# Shaping a minibinder against TusC

Let's begin with a tyrosine. It sits on a helix of our target, the sulfurtransferase complex subunit TusC from Gammaproteobacteria, and two helices of our 64-residue minibinder gather around it.

Here is the target: MDNQTQTKKQSISLIARRAPYGSGAARQTLDIAFAAAVFERPLNYIFLGDGVYQLLSKQAPEAIKNKPHGAALETLELYGIDEVYVHRNSLLQRALSEDELVCKVTLIDDCTLKELVAESIHVINL

And here is the starting binder: SPEAVRTVREALDRRFERIERRYPGLFREPSYRGRAEEALRFRRDVLENADRWYRLGLRLLAAQ

The predicted pose of the binder on its target:
């Protein structure tokens, strides 16, 4: 399978683990994702744990008011961020389904998560 | 700094050329207004904070 860069496996894995509210971590991962897109760094945007809440279509009003987190995530495709992964068990453990997410994602299991991280040149875990 | 503004602007220009190729008419067609406005607002925010985004970009490049 061809990669998206001139070199094999030059992707950065960005792991979003925090809920969208109560801390700045979710916003930091979003900024990093868009910076990667602007500077044309290949990125695997991975949501696991409480991070899956960042992708819900109905988000808290304060996130919508200041910088709409859900709306910004909906524009990932525009910026060429196509590698958006969601940890399947994280959804199941929270009684969530793929239908509830604001954007198209690829569901991954633990094995695929390990492969993505192992293949990445750098891992940013927030 | 002038270097940060120049570098960030050049990167944004290249990204937006790709966006327009992938979505022809994104910045002209009313059907895209919301998405176009968000993309342009982000571009403005980046340019207004060029030093911050430049340093973030350097950290991402150094990760290679």

Every structure here is computed, and every verdict on binding is a prediction rather than a measurement.

That tyrosine is target Y79. The binder's first two helices meet it, while the third lies across target D31, I32 and A35. We compare each design with the best so far, the template, and carry edits forward only when they improve on it.

## 1. Q64->M

The binder's last residue, Q64, rests against target R41. Given Q64->M, we would expect essentially unaltered binding. Methionine only grazes target I124, so this terminal position probably contributes little.

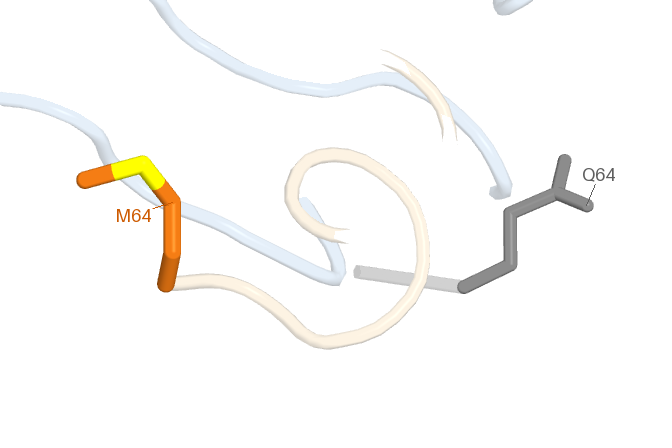
Q64->M, with the old binder laid onto the new pose, the old side chain gray and the new orange; target residues, blue in close-ups, are too distant to draw here. Only one of the repeated predictions is pictured each time, with dashes for its possible hydrogen bonds; the text goes by what most predictions agree on, which may be fewer bonds.

## 2. R43->L

In helix 2, binder R43 just brushes target Y79. Against the template, the prediction for R43->L comes out far worse. The binder can no longer be placed reliably, and so faint an original contact doesn't explain why.

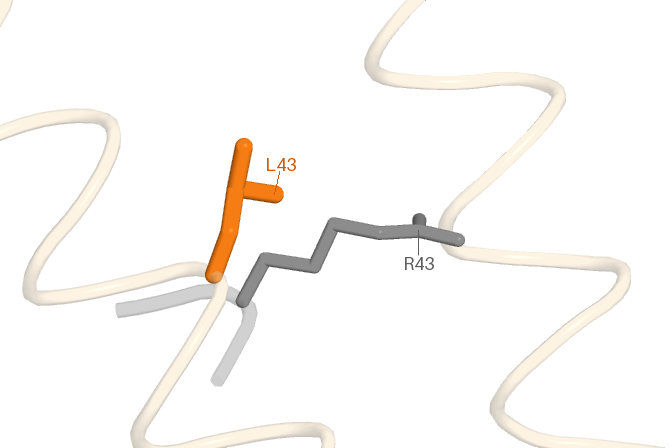
R43->L, with no target residue near enough to draw.

## 3. R41->V

The binder's own R41, also in helix 2, skims target P68. In the model, R41->V renders the binder about as sticky as before. Valine makes no lasting contact, which suggests a peripheral position.

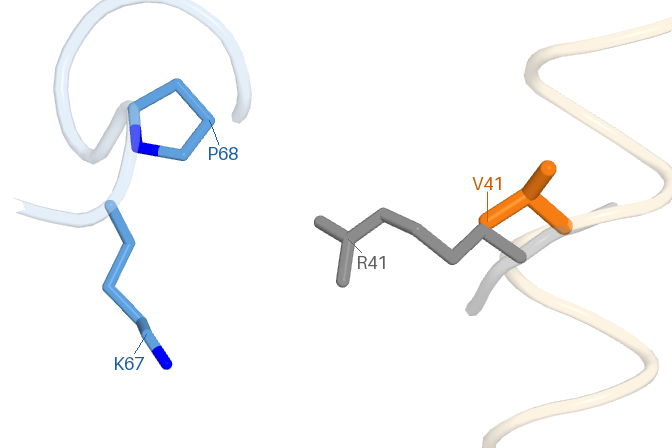
R41->V beside target K67 and P68.

## 4. L26->H

Binder L26 leans on target L78 from a loop. With L26->H, predicted affinity falls. No dependable pose emerges, but a polar ring plausibly suits this spot less well than an aliphatic side chain.

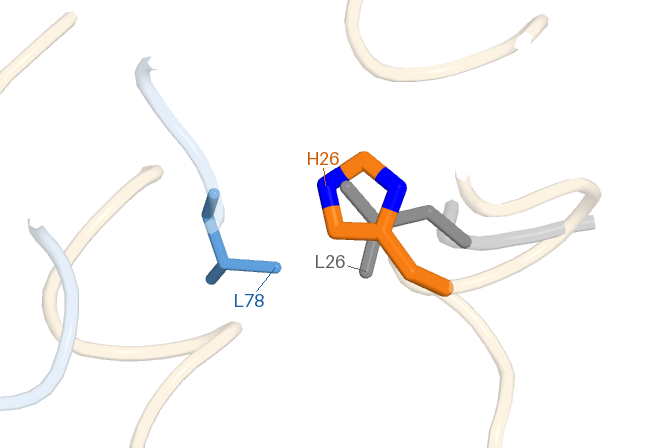
L26->H beside target L78.

## 5. R14->H

In helix 1, binder R14 hardly reaches target E40. Modelled binding by the R14->H variant resembles the template's. Histidine hydrogen-bonds to E40, and binder F42 picks up target V38. Perhaps the new bond merely replaces one to water.

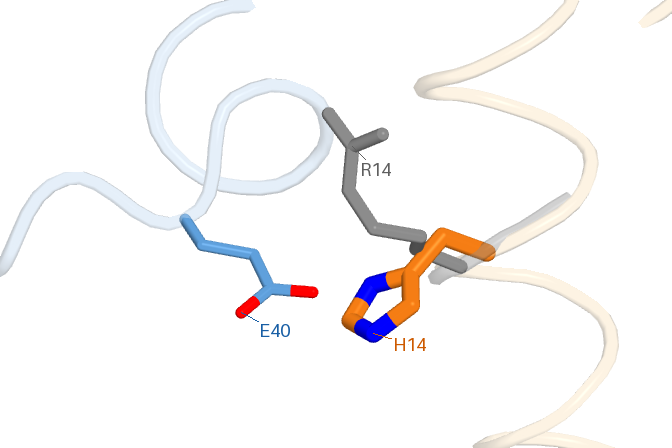
R14->H beside target E40.

## 6. R52->Y

Over in helix 3, binder R52 forms a salt bridge with target D31. As far as predicted binding goes, R52->Y is strongly beneficial, and it enters the template.

Tyrosine both hydrogen-bonds to D31 and lies against it, so it may offer a closer fit while still satisfying the carboxylate. Gains elsewhere could help too: binder R15 pairs with target E40, binder R35 bonds to the backbone of target E74, and binder F42 meets target V38.

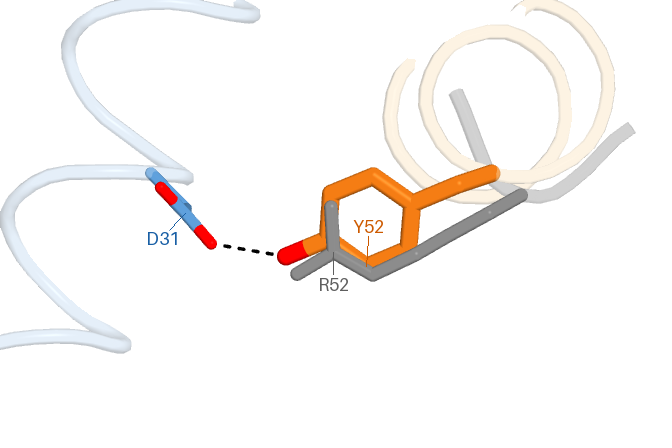
R52->Y beside target D31.

## 7. F42->R + Y52->R

Binder F42, in helix 2, nestles among target F34, V38 and Y79, while binder Y52 holds target D31. Given F42->R + Y52->R, we would expect diminished binding.

Both arginines form salt bridges with D31, but R42 loses V38 and approaches the like charge of target R27. Undoing the previous gain could account for the decline, so we can't judge R42 separately.

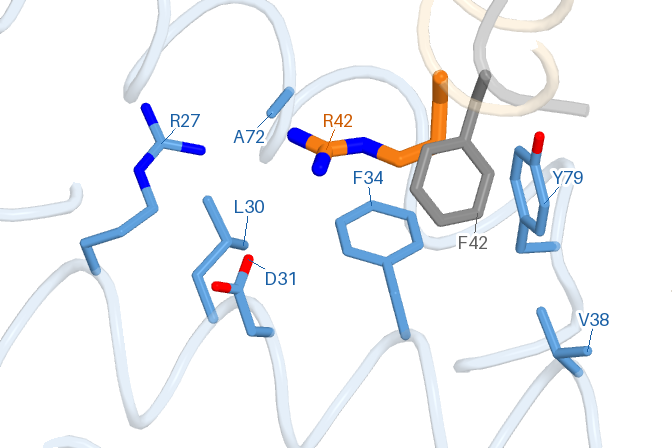
F42->R among target residues including R27, D31, F34, V38 and Y79.

## 8. L26->Y

Back to the loop, where binder L26 touches target L78. For L26->Y versus the template, the computed verdict is far worse. Tyrosine keeps that contact, though binder R35 loses its bond to target E74. With histidine also faring poorly, I suspect this loop accommodates polar rings badly.

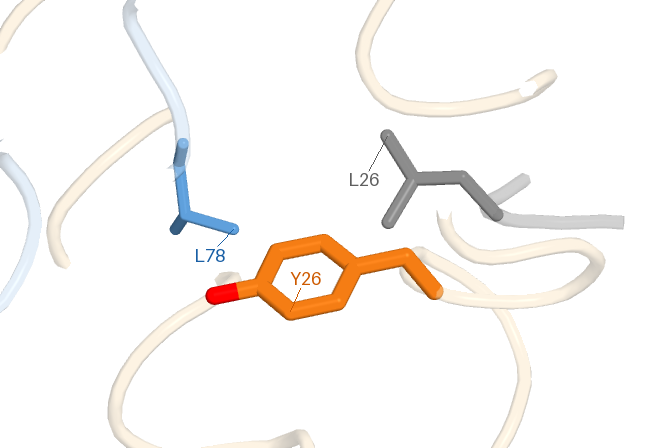
L26->Y beside target L78.

## 9. R18->P + F42->P

Binder R18, in helix 1, pairs with target E40, and binder F42 covers target F34, V38 and Y79. R18->P + F42->P renders the modelled binder far less sticky, with no trustworthy pose. Proline lacks the backbone hydrogen a helix needs, so either edit could disturb the fold as well as remove contacts.

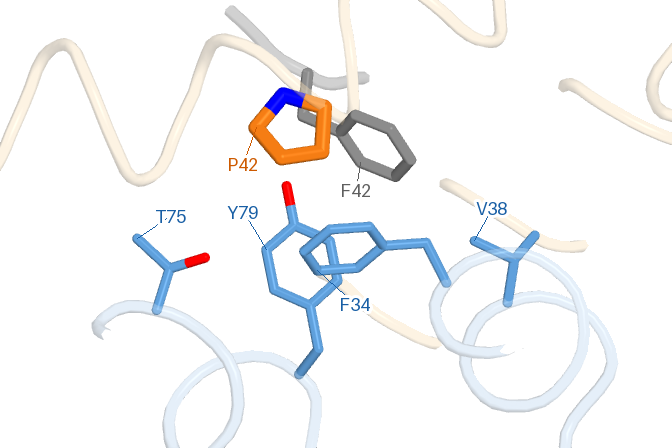
F42->P with target F34, V38, T75 and Y79.

## 10. L56->F + Q64->N

In helix 3, binder L56 sits against target D31, I32 and A35, while binder Q64 now has no regular partner. Through L56->F + Q64->N, predicted affinity falls sharply.

Phenylalanine trades D31 for target I124, and asparagine grazes target I121 and H122. Binder R22 also loses its salt bridge to target D82. This design alone can't apportion the blame.

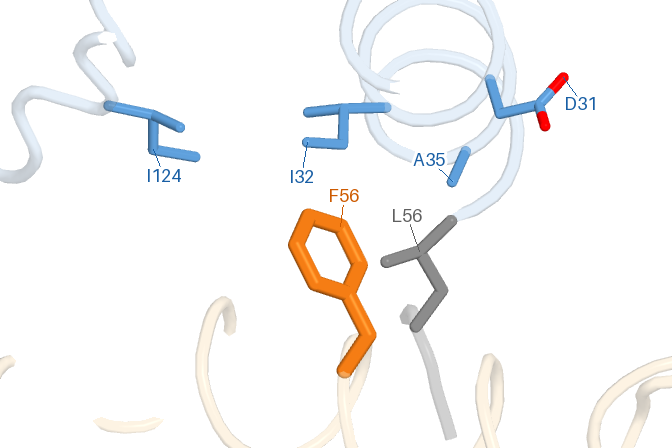
L56->F with target D31, I32, A35 and I124.

## 11. L56->F

Now take the edit at binder L56 alone, from the same seat on target D31, I32 and A35. Computed binding by the L56->F variant trails the template's by far, so this edit is enough to do the damage.

Again the ring reaches target I124, and links to target D82 and E74 disappear, as does binder R15's bridge to target E40. The extra bulk probably shifts the whole binder.

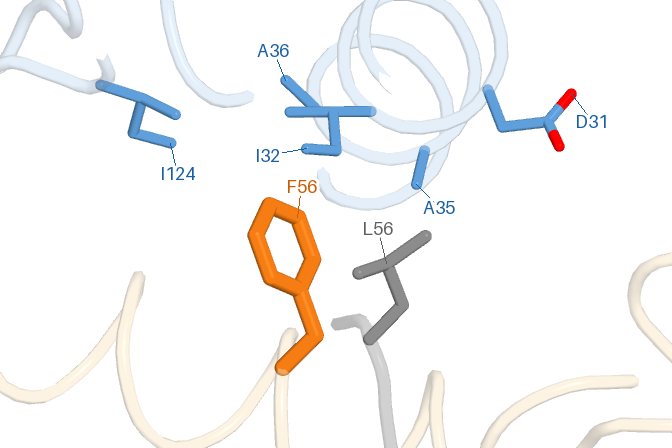
L56->F with target D31, I32, A35, A36 and I124.

## 12. F16->Y + L61->A

Binder F16, in helix 1, contacts target Y79, and binder L61, in helix 3, contacts target R41. For predicted binding, F16->Y + L61->A is beneficial, and both edits join the template.

The new hydroxyl hydrogen-bonds to Y79, alanine nearly lets go of R41, and binder R22 gains a salt bridge to target E77. Either the added bond or the reduced bulk might be responsible.

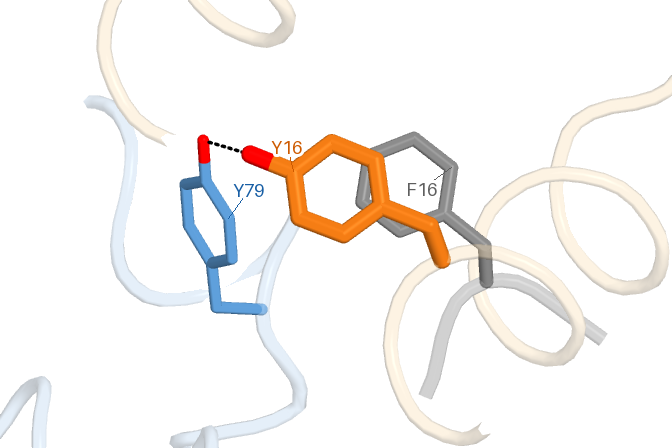
F16->Y beside target Y79.

## 13. Y16->D

Binder Y16 now offers target Y79 both a ring and a hydrogen bond. Given Y16->D, we would expect roughly unaltered binding. Aspartate finds no stable partner, but binder R18 gains contacts with target E40 and the backbone of target A37, which may compensate.

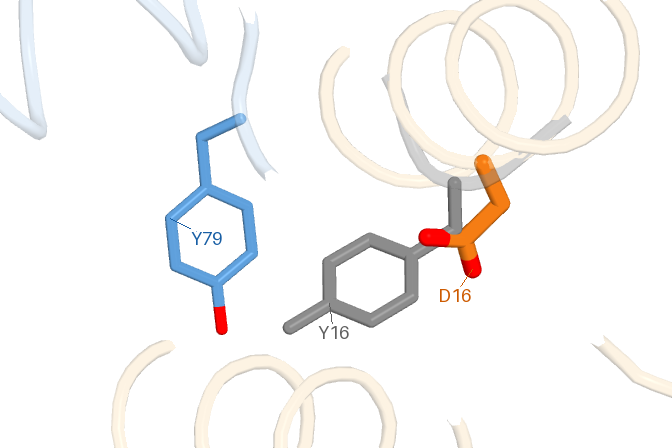
Y16->D beside target Y79.

## 14. W53->F

In helix 3, binder W53 spans target D31, F34 and A35. Set against the template, W53->F is predicted to bind worse. Phenylalanine retains only A35, so the smaller ring probably leaves too much of this target helix uncovered.

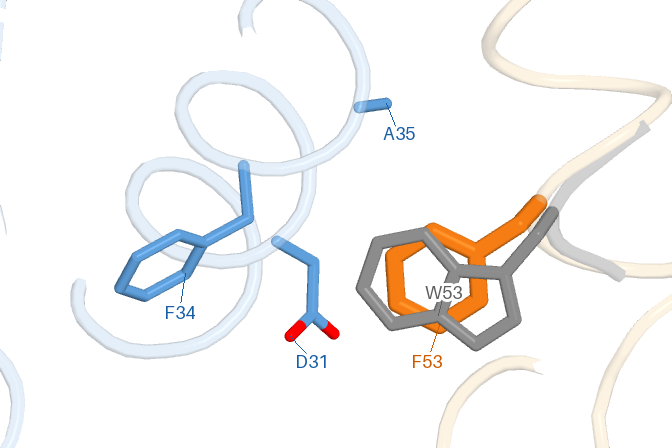
W53->F with target D31, F34 and A35.

## 15. Y16->F

This edit removes the hydroxyl through which binder Y16 bonds to target Y79. Y16->F leaves the modelled binder about as sticky as the template. The ring still touches Y79, and the bond looks dispensable. That points to L61->A as the likelier source of the gain in design 12. The template keeps Y16.

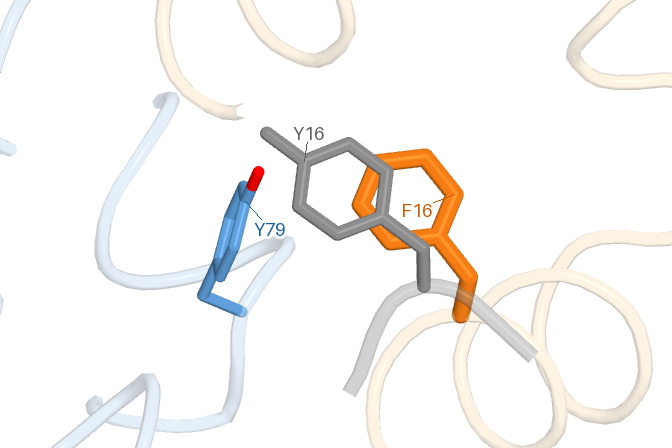
Y16->F beside target Y79.

## 16. A11->I + L60->D

Binder A11, in helix 1, tucks against target V38 and F39, while binder L60, in helix 3, covers target I12, A35 and A36. With A11->I + L60->D, expected affinity drops steeply, and the pose becomes uncertain. Isoleucine may crowd a tight space, or aspartate may put a charge on a greasy patch; we can't separate the two.

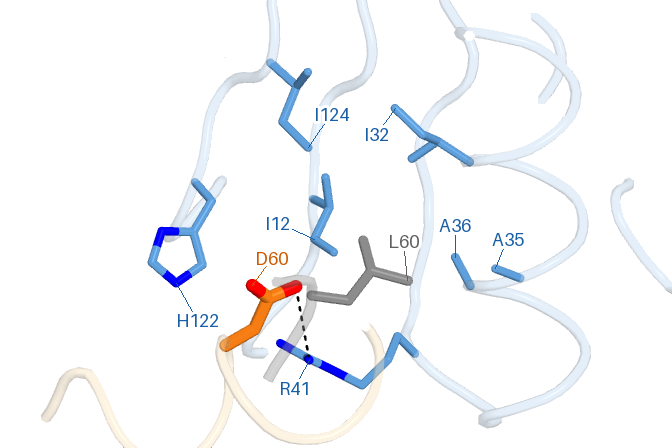
L60->D among target residues including I12, A35 and A36.

## 17. T7->M

Early in helix 1, binder T7 lightly touches target F39. Predicted binding by the T7->M variant resembles the template's. Methionine makes the same glancing contact, presumably from too far out to bury much surface.

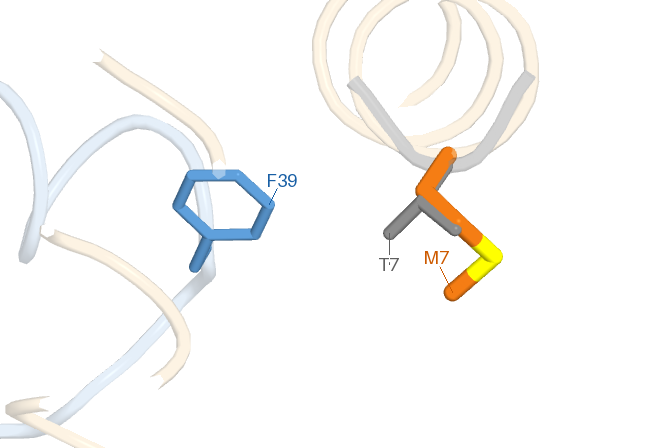
T7->M beside target F39.

## 18. R15->L

Binder R15, in helix 1, lies against target V38 and hydrogen-bonds to the backbone of target Y79. As far as modelled binding goes, R15->L is beneficial, and it is kept.

Leucine retains V38, binder F42 joins it there, and binder R18 adds contacts with target A37 and E40, although binder Y16 leaves Y79. A nonpolar side chain likely suits the surface around V38 better.

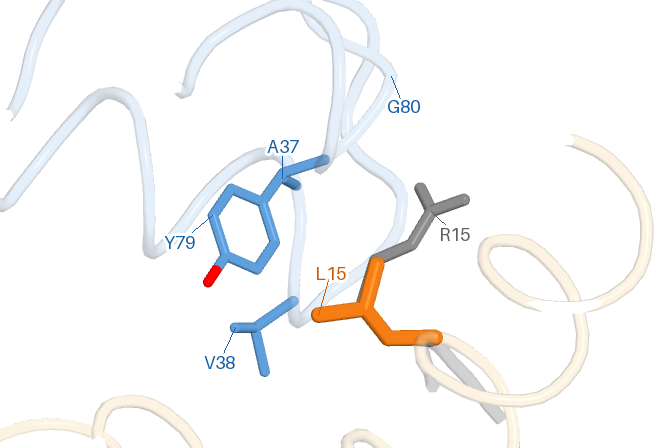
R15->L with target A37, V38, Y79 and G80.

## What TusC wants from a binder

The best design overall carries R15->L + F16->Y + R52->Y + L61->A. Its interface is confidently modelled, and it is predicted to bind far better than the start.

Here is its sequence: SPEAVRTVREALDRLYERIERRYPGLFREPSYRGRAEEALRFRRDVLENADYWYRLGLRLAAAQ

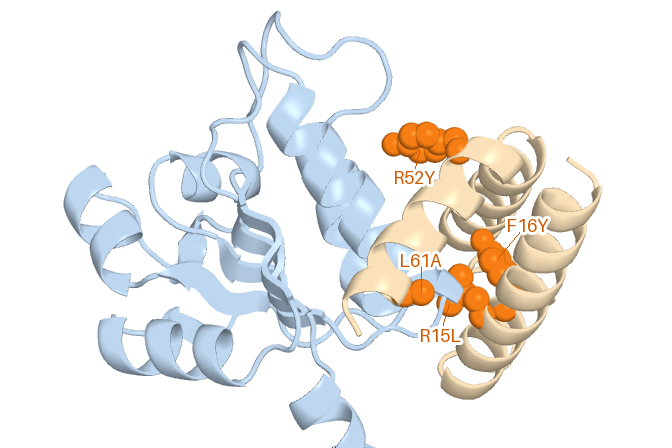
The final complex, with the target pale blue, the binder pale orange and side chains that differ from the start as orange spheres.

So what do the predictions favor? At the center, they favor nonpolar cover: binder A11, L12 and L15 around target V38, and binder I19 and F42 against target Y79. Along binder helix 3, they prefer tyrosine at 52 for target D31, broad tryptophan at 53 and leucine at 56, with L60 covering target I12, A35 and A36, and probably a small residue at 61. At the rim, binder R14, R18 and R22 answer the acidic target residues E40, E77 and D82.

Binder positions 7, 14, 16, 41 and 64 tolerate the single edits tried. The predictions disfavor polar rings at 26, leucine at 43 and phenylalanine at 53 or 56. On the weaker evidence of paired edits, they also caution against prolines in the helices, extra bulk at 11 and a negative charge at 60.